# Mutations in a nanobody designed against the mannosyltransferase homolog Omh6

Target, O-glycoside alpha-1,2-mannosyltransferase homolog 6 (Omh6) of *Schizosaccharomyces pombe*: MYFLILFSSNAELGEVLRTMRSVEDRFNKRFHYPWTFYGMDEFTEYFMSTTSTIASGHCEYGTKGITYTNHLQFILTISYLVHWDLSQVKPLVENNRLYQQRADALAQENLSYVYSPLFHSFQDWVVRSLLYHPQLEYDYVWRIEPGLKLVCEEKKDIFSTFKDSDIVFTNHVCERKHSGIYAMEEAIEEYKILNTQGDFSNIWVYSNNYTYCKYWPFNEILSLKQIRHNQTYTNLINYLLGSGGTYYHRWTESDILSAAFGVLRARANHMESVGFFLNDDVHYCPETIPYTGRCACL

Starting binder, a 123-residue nanobody: EVQLLESGGGEVQPGGSLRLSCAASGFTFSHYYISWYRQAPGKQREWVSTITSGGNTNYAESVKGRFTISRDNAKNTLYLQMSSLRAEDTAVYYCAADTPYFGDLSYRSYDYWGQGTLVTVKP

This is the structural model for those sequences.
Amino acid sequence: MYFLILFSSNAELGEVLRTMRSVEDRFNKRFHYPWTFYGMDEFTEYFMSTTSTIASGHCEYGTKGITYTNHLQFILTISYLVHWDLSQVKPLVENNRLYQQRADALAQENLSYVYSPLFHSFQDWVVRSLLYHPQLEYDYVWRIEPGLKLVCEEKKDIFSTFKDSDIVFTNHVCERKHSGIYAMEEAIEEYKILNTQGDFSNIWVYSNNYTYCKYWPFNEILSLKQIRHNQTYTNLINYLLGSGGTYYHRWTESDILSAAFGVLRARANHMESVGFFLNDDVHYCPETIPYTGRCACL
Amino acid sequence: EVQLLESGGGEVQPGGSLRLSCAASGFTFSHYYISWYRQAPGKQREWVSTITSGGNTNYAESVKGRFTISRDNAKNTLYLQMSSLRAEDTAVYYCAADTPYFGDLSYRSYDYWGQGTLVTVKP
Repeated sequence: MYFLILFSSNAELGEVLRTMRSVEDRFNKRFHYPWTFYGMDEFTEYFMSTTSTIASGHCEYGTKGITYTNHLQFILTISYLVHWDLSQVKPLVENNRLYQQRADALAQENLSYVYSPLFHSFQDWVVRSLLYHPQLEYDYVWRIEPGLKLVCEEKKDIFSTFKDSDIVFTNHVCERKHSGIYAMEEAIEEYKILNTQGDFSNIWVYSNNYTYCKYWPFNEILSLKQIRHNQTYTNLINYLLGSGGTYYHRWTESDILSAAFGVLRARANHMESVGFFLNDDVHYCPETIPYTGRCACL
Repeated sequence: EVQLLESGGGEVQPGGSLRLSCAASGFTFSHYYISWYRQAPGKQREWVSTITSGGNTNYAESVKGRFTISRDNAKNTLYLQMSSLRAEDTAVYYCAADTPYFGDLSYRSYDYWGQGTLVTVKP
């Protein structure tokens, strides 16, 4: 199993080290799970030597930025996207009147990054390429963002506690639906008509006409085994992203993954005892703080 | 308070050059990707170029080979060197903070924009 710090840069080394110290002190010094780092820029020797010194397990460094590893990304894209037409995705921002008109409409809904092809391509890359990356050879991955700190010590092996789960999370987040979310719901209804397998009755953790709740990705454990070997999951992801949904609708990886897990009735568990801060804000504080857990929930 | 202030716009003849600057304050500039966008009168806003926090660059196909983005993290300043300018490059140019690191926080993420600087390439 990997600890995965997605989307780190050399400039964020300070936050990375604080996160690693927290996770190592409160959990991983007992279990020695490996760390895997991905970034848009190549990691410096200083970043790699400093992080590897703190880690109690092996460290791996992936520099899979859109601009640097086109050959490897191309190979993974081809084998993953055998059911997709890449020629229809590549000319996305320039000379694409529909994309530009949709971006302006989404901007009026107060959404960020609606014009950023880097952001849109990155959301797609995480869902369709990173989670299928051959260097991620383990059954589970723990997604940890720079700036995350654990509230309490975790003496038991979290992975052994939730082995039969498809996802494990500490919280979900609820947001107002934007026009892109309604478009995703419509796309899933169309997919349901074309596919009689699966349960499409409730795709979100919770929703009503105006609000939806999804799994919060900044501290979550995913079963790579289930993601990689579930053809229904893969087919649904390819259907949603084949039309360019992260570009035209500003879907995030969390939107896409949460909807897909909902359709699949993924076995989700809440890490009730695993609290965390992100960027010195408390995002989840356990209701019962055990005396032996060395907890600091303020 | 976050501020992004563009400068260096003006009038230029076809084939000419300009250098735009964007001065940033109120956030840790070195942690962010910064982008140039442009909007011609009556047209949609379009992406021009992005530079990552580590200095790697991407360009829209329409400007590749003519524009060069750069940053000076010590001065909290972004630059766009424009050459071989064409009438089609006439637009208001904006700088904006960008980051992929807050994927799910994109609803609440930093969408900071400057006021823009006008570039006019005479026909």

The site centred on a target loop, Ser112 to Ser116, and the following helix bearing Pro117, Leu118 and Phe122. Acidic and aromatic residues lay nearby, including Asp41 and Phe218. The nanobody engaged this surface through its framework and its three binding loops, CDR1 to CDR3. Numbering is sequential along each chain and follows no antibody scheme.

All structures and effects on binding described here were computed rather than measured.

## Histidine 31 to serine

Taken alone, serine at this CDR1 position was predicted to make binding far weaker than in the starting design. His31 had rested against target Ala11 and hydrogen-bonded to its backbone. Serine may have been too short to do so, but the variant could not be placed reliably on the target. His31 was retained.

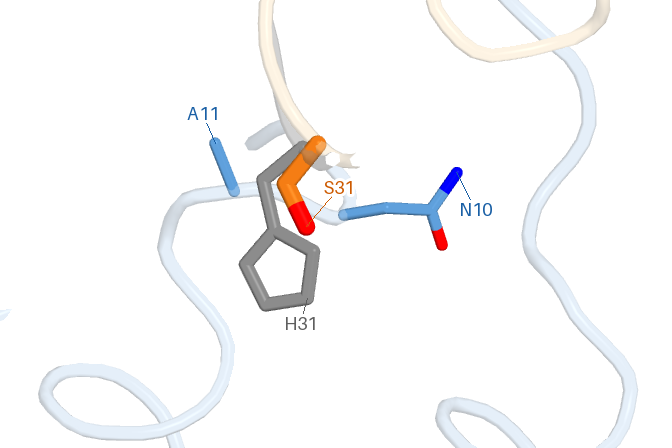
Histidine 31 to serine near target Asn10 and Ala11, with the old binder overlaid on the new pose, the old side chain gray, the new one orange and target residues blue. Throughout, dashed lines are the polar contacts of just the one model drawn; some don't hold up in repeat predictions, and the text doesn't count them.

## Proline 100 to leucine, tyrosine 101 to tryptophan, aspartate 104 to glutamate

With Leu100, Trp101 and Glu104 in CDR3, modelled binding was far worse. Pro100 and Tyr101 had contacted target Phe122 and Phe7, respectively, while Asp104 formed a salt bridge with target Lys214 and hydrogen bonds to Thr252 and Ser254. Losing proline's rigidity or enlarging the side chains may have disturbed the loop, although no dependable pose was available to distinguish these possibilities. The starting design was kept.

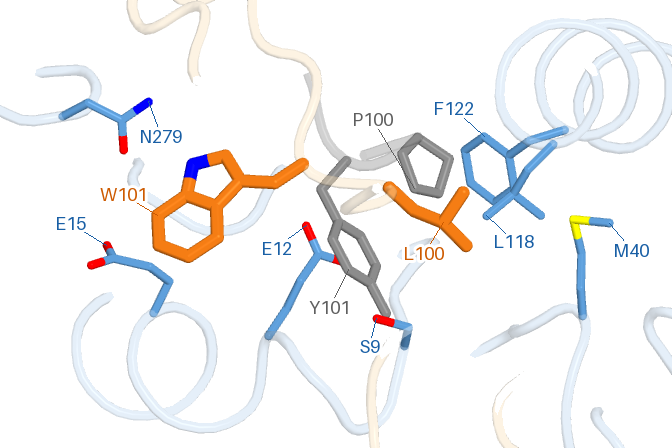
Tyrosine 101 to tryptophan and proline 100 to leucine, with target residues including Glu12, Leu118 and Phe122.

## Asparagine 58 to tyrosine, aspartate 104 to tyrosine, leucine 105 to lysine

Introducing Tyr58, Tyr104 and Lys105 improved predicted binding, making this the best design so far. The pose shifted, and Tyr104 in CDR3 lay against target Trp216, Phe218, Leu278, Asp281 and Val282, with its backbone hydrogen-bonded to Glu145. An aromatic ring plausibly suited this hydrophobic and acidic patch better than a carboxylate would.

Lys105 formed a salt bridge with target Glu15, whereas leucine had only grazed Phe218. In CDR2, Tyr58 reached target Asp85, Leu86 and Ser87, where asparagine had lacked a stable partner. Binder His31 and Thr52 lost their hydrogen bonds to the target. The gain could not be assigned to any single mutation.

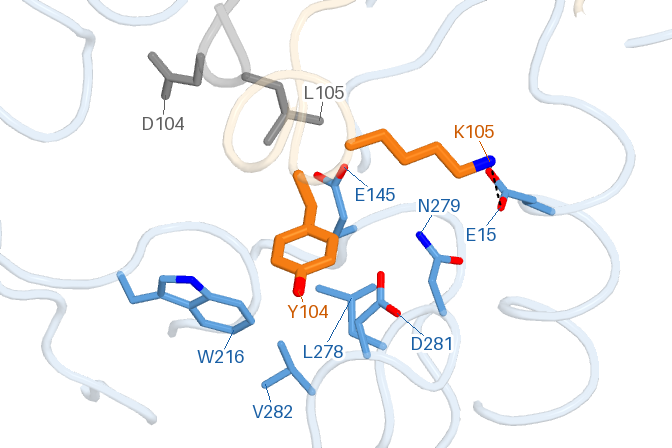
Aspartate 104 to tyrosine and leucine 105 to lysine near target Glu15, Glu145, Trp216 and Asp281, with the old binder overlaid on the new pose.

## Aspartate 98 to methionine, phenylalanine 102 to tryptophan

For the variant with Met98 and Trp102, computed affinity declined sharply, and neither mutation was kept. In CDR3, Asp98 had hydrogen-bonded to target Ser116, and Phe102 had nestled among target Tyr113, Leu118, Phe119 and Phe122. Methionine is a poor hydrogen-bond partner, and tryptophan may have overfilled that cluster, but the new pose was too uncertain to confirm either explanation.

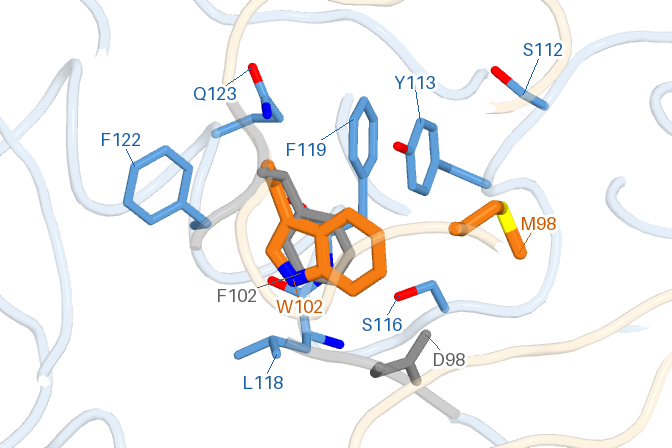
Phenylalanine 102 to tryptophan and aspartate 98 to methionine, with target Tyr113, Ser116, Leu118, Phe119 and Phe122.

## Serine 53 to arginine, aspartate 111 to tyrosine

The variant carrying Arg53 and Tyr111 was expected to bind far less tightly than the best design so far and was dropped. Ser53 in CDR2 had hydrogen-bonded to target Asp41, and Asp111 in CDR3 to the backbone of target Tyr113. Bulkier replacements may have disrupted these close polar contacts, although no reliable complex emerged.

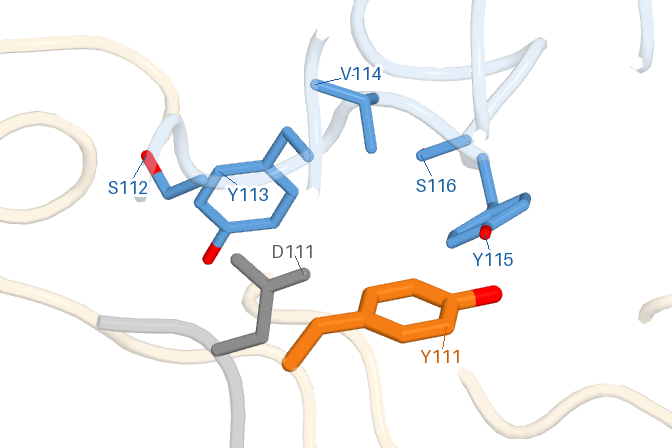
Aspartate 111 to tyrosine beside target residues Ser112 to Ser116.

## Alanine 97 to arginine, serine 109 to glycine, tyrosine 110 to serine

With Arg97, Gly109 and Ser110 in CDR3, the nanobody was predicted to bind better, and all three were carried forward. The contacts did not explain the gain. Position 97 had no lasting target partner before or after. Ser109 had hydrogen-bonded to target Ser112 and Tyr113, and Tyr110 had leaned on Ser112, whereas their replacements merely brushed that loop. Binder Tyr37 and Ser53 also lost hydrogen bonds.

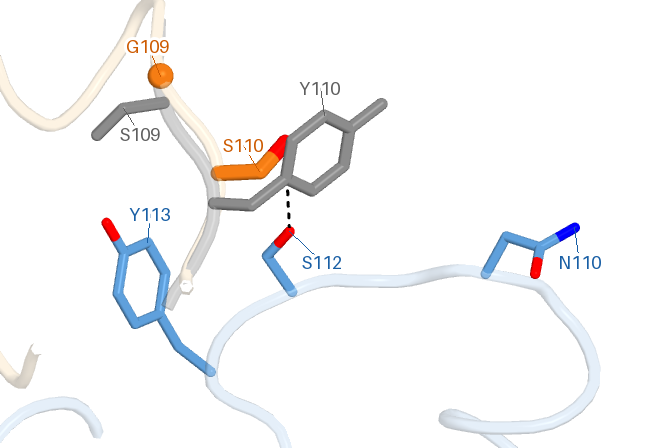
Tyrosine 110 to serine and serine 109 to glycine, with target Asn110, Ser112 and Tyr113.

## Asparagine 56 to aspartate, threonine 99 to isoleucine, lysine 105 to isoleucine

Together, Asp56, Ile99 and Ile105 impaired modelled binding and were not kept. Position 56 in CDR2, previously unengaged, now placed a negative charge near target Asp41, and Ile105 gave up the salt bridge to target Glu15. Unlike threonine, Ile99 in CDR3 packed against target Met40, Tyr113, Leu118 and Phe119. The electrostatic costs may have outweighed this added hydrophobic contact.

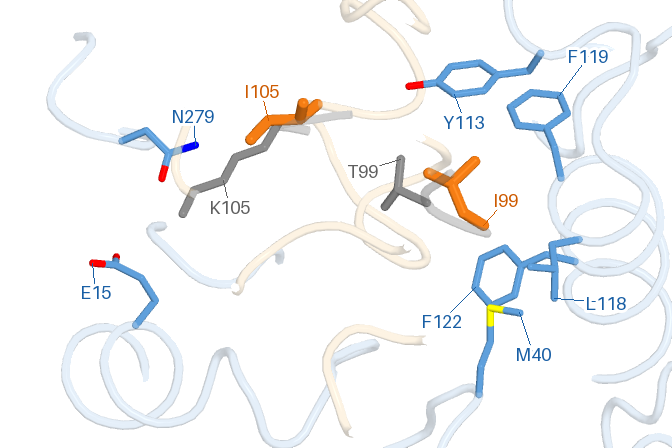
Threonine 99 to isoleucine and lysine 105 to isoleucine, with target Glu15, Met40, Tyr113, Leu118 and Phe119.

## Threonine 50 to valine, tyrosine 58 to asparagine, alanine 96 to threonine

The variant with Val50, Asn58 and Thr96 was predicted to bind slightly less tightly and was set aside. In CDR2, Val50 met target Trp84, whereas threonine had made no consistent contact. Asn58 only skimmed target Trp84 to Leu86, losing the tyrosine's packing against Leu86. Position 96, at the base of CDR3, remained unengaged.

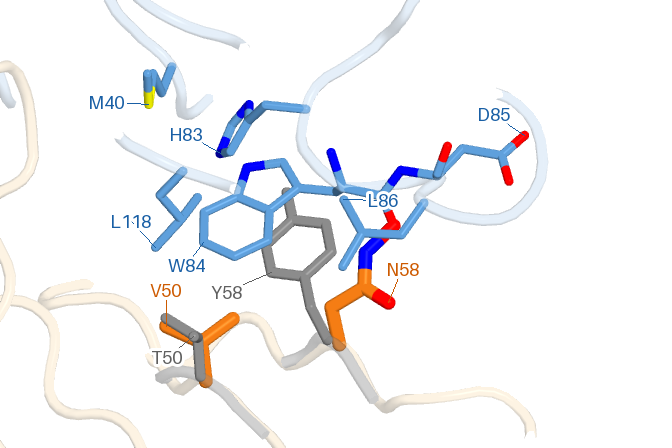
Tyrosine 58 to asparagine and threonine 50 to valine, with target Trp84, Asp85 and Leu86.

## Threonine 50 to valine, tyrosine 58 to asparagine, alanine 60 to valine

The variant combining Val50, Asn58 and Val60 was expected to bind more tightly and became the best design so far. Val50 again contacted target Trp84, now joined by framework Trp47. This time Asn58 lay against target His83 and hydrogen-bonded to the Trp84 backbone. Elsewhere, binder Tyr101 reached target Glu145, and Tyr104 gained a hydrogen bond to target Asp281.

This variant differed from the preceding one only at positions 60 and 96. Framework Val60 scarcely reached target Leu86, so the difference was probably indirect.

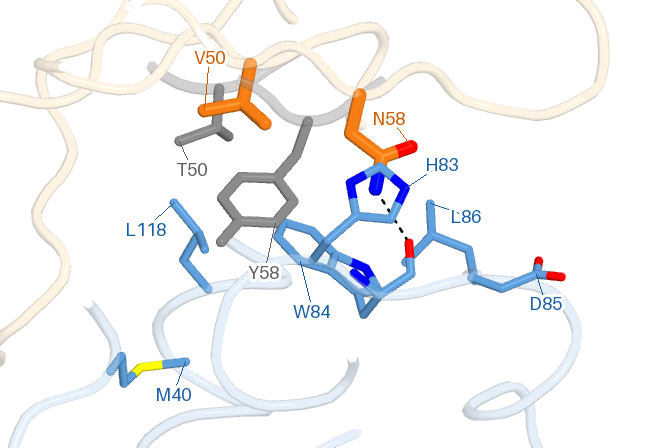
Tyrosine 58 to asparagine and threonine 50 to valine, with target His83, Trp84 and Leu86.

## Valine 60 to alanine, aspartate 111 to glutamate

With Ala60 and Glu111 in place, computed binding was about the same, and the best design so far was unchanged. Glutamate preserved aspartate's packing against target Ser112 and Tyr113 and its hydrogen bond to the Tyr113 backbone, suggesting that either acid could serve. Ala60 made no stable contact, and valine appeared dispensable, at least in this combination.

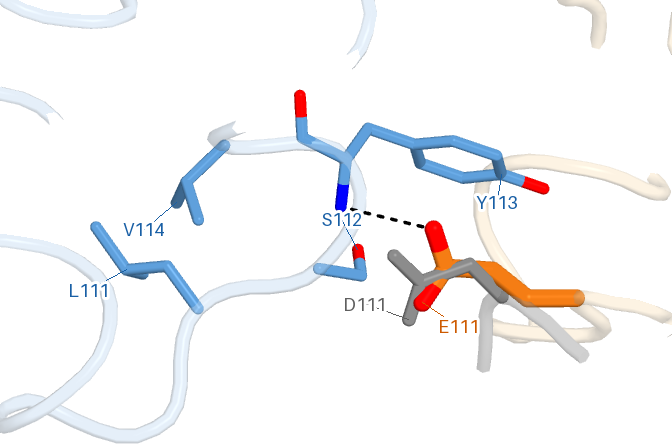
Aspartate 111 to glutamate beside target Ser112 and Tyr113.

## Valine 60 to alanine, tyrosine 107 to phenylalanine, aspartate 111 to glutamine

Introducing Ala60, Phe107 and Gln111 slightly impaired predicted binding, and none was kept. In CDR3, Phe107 still contacted target Phe218 but lost Val173 and, lacking a hydroxyl, the hydrogen bond to Glu175. Gln111 touched target Tyr113 without bonding to its backbone, while position 60 stayed peripheral. The lost hydrogen bonds plausibly contributed to the small decline.

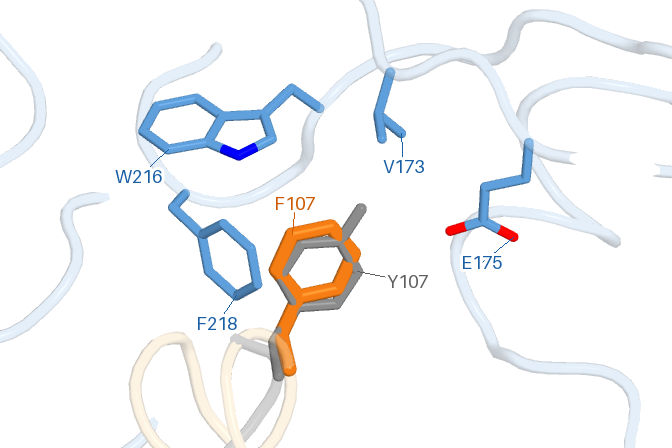
Tyrosine 107 to phenylalanine, with target Val173, Glu175, Trp216 and Phe218.

## Asparagine 58 to glycine, valine 60 to alanine

For the variant with Gly58 and Ala60, modelled affinity declined, and it was dropped. Neither residue engaged the target. The contacts of Asn58 with target His83 and Trp84 disappeared, and binder Trp47 also lost Trp84. Because Ala60 had been tolerated alongside Glu111, glycine was the likelier cause, although it was not tested alone.

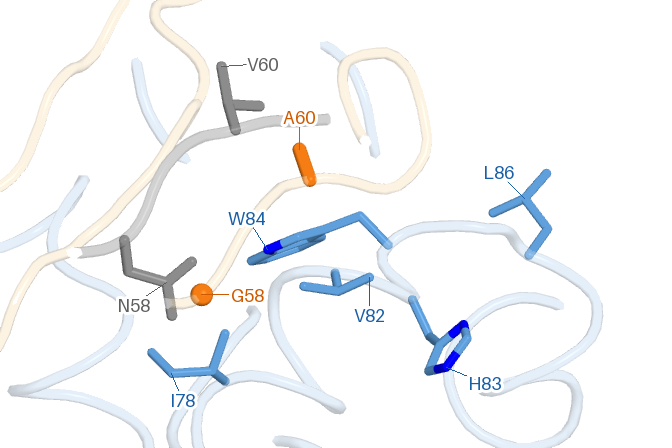
Asparagine 58 to glycine and valine 60 to alanine, with target His83, Trp84 and Leu86.

## Aspartate 111 to valine

Taken alone, Val111 was predicted to weaken binding, so Asp111 was retained. Valine still contacted target Tyr113 but lost Ser112, and its nonpolar side chain could not hydrogen-bond to the Tyr113 backbone. Binder Arg45, Trp47 and Tyr101 also lost contacts, although others formed elsewhere. This isolated mutation suggested that the position favored a hydrogen-bond acceptor.

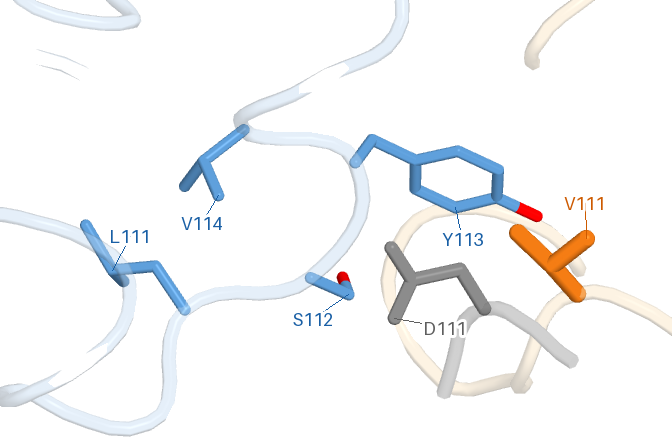
Aspartate 111 to valine beside target residues Leu111 to Val114.

## Valine 60 to alanine, tyrosine 107 to phenylalanine, aspartate 111 to tyrosine

With Ala60, Phe107 and Tyr111 in place, the nanobody was expected to bind worse, and the variant was discarded. Phe107 lay against target Phe119, Phe218 and Thr252, and Tyr111 against target Tyr113, but the hydrogen bonds to Glu175 and the Tyr113 backbone were gone. Ala60 had no lasting contact. The otherwise identical Gln111 variant had declined only slightly, suggesting that a bulky ring suited position 111 less well.

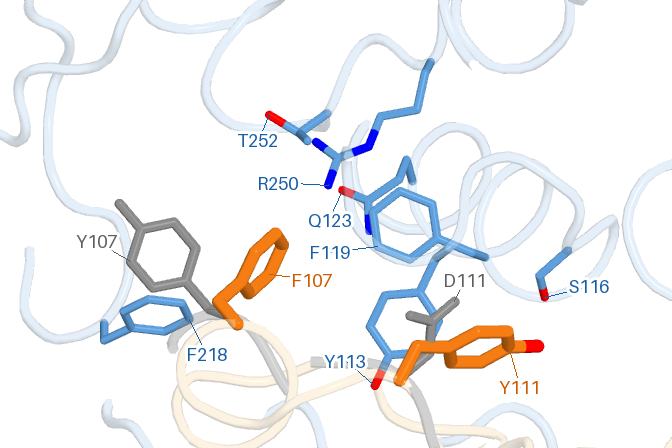
Tyrosine 107 to phenylalanine and aspartate 111 to tyrosine, with target Tyr113, Phe119, Phe218 and Thr252.

## The final design and the target's preferences

The best design overall came from the variant that introduced Val50, Asn58 and Val60 together: EVQLLESGGGEVQPGGSLRLSCAASGFTFSHYYISWYRQAPGKQREWVSVITSGGNTNYVESVKGRFTISRDNAKNTLYLQMSSLRAEDTAVYYCARDTPYFGYKSYRGSDYWGQGTLVTVKP

It was predicted to bind far better than the starting nanobody, with a confidently modelled interface. It differed from the start by Val50, Val60, Arg97, Tyr104, Lys105, Gly109 and Ser110, position 58 having returned to asparagine.

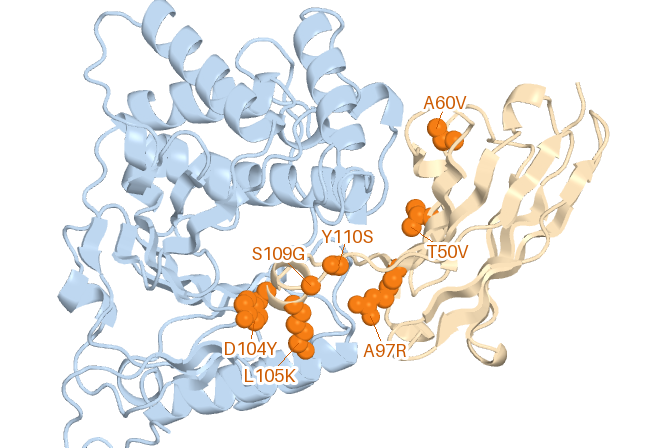
The final complex, with the target pale blue, the binder pale orange and side chains differing from the start shown as orange spheres.

The predictions favored an aromatic CDR3. Phe102 sat against the target's hydrophobic helix, while Tyr101, Tyr104 and Tyr107 combined ring packing with hydrogen bonds to target Glu145, Asp281 and Glu175, respectively. Positive side chains complemented the acidic surface, Lys105 pairing with target Glu15 and Arg108 with Asp281.

Along the target loop from Ser112 to Ser116, the favored designs kept Asp98 and an acid at position 111, with framework Tyr37 and Arg45 against target Tyr115. Around target Trp84, the best design combined hydrophobic Trp47 and Val50 with hydrogen-bonding Asn58. Histidine was preferred to serine at binder position 31.

The predictions disfavored valine or tyrosine at binder position 111. Less certainly, because these mutations came in groups, they also argued against negative charge near target Asp41 and, in the binder, against glycine at 58, loss of the Lys105 charge or Tyr107 hydroxyl, and bulkier residues at 53, 98 and 100 to 102.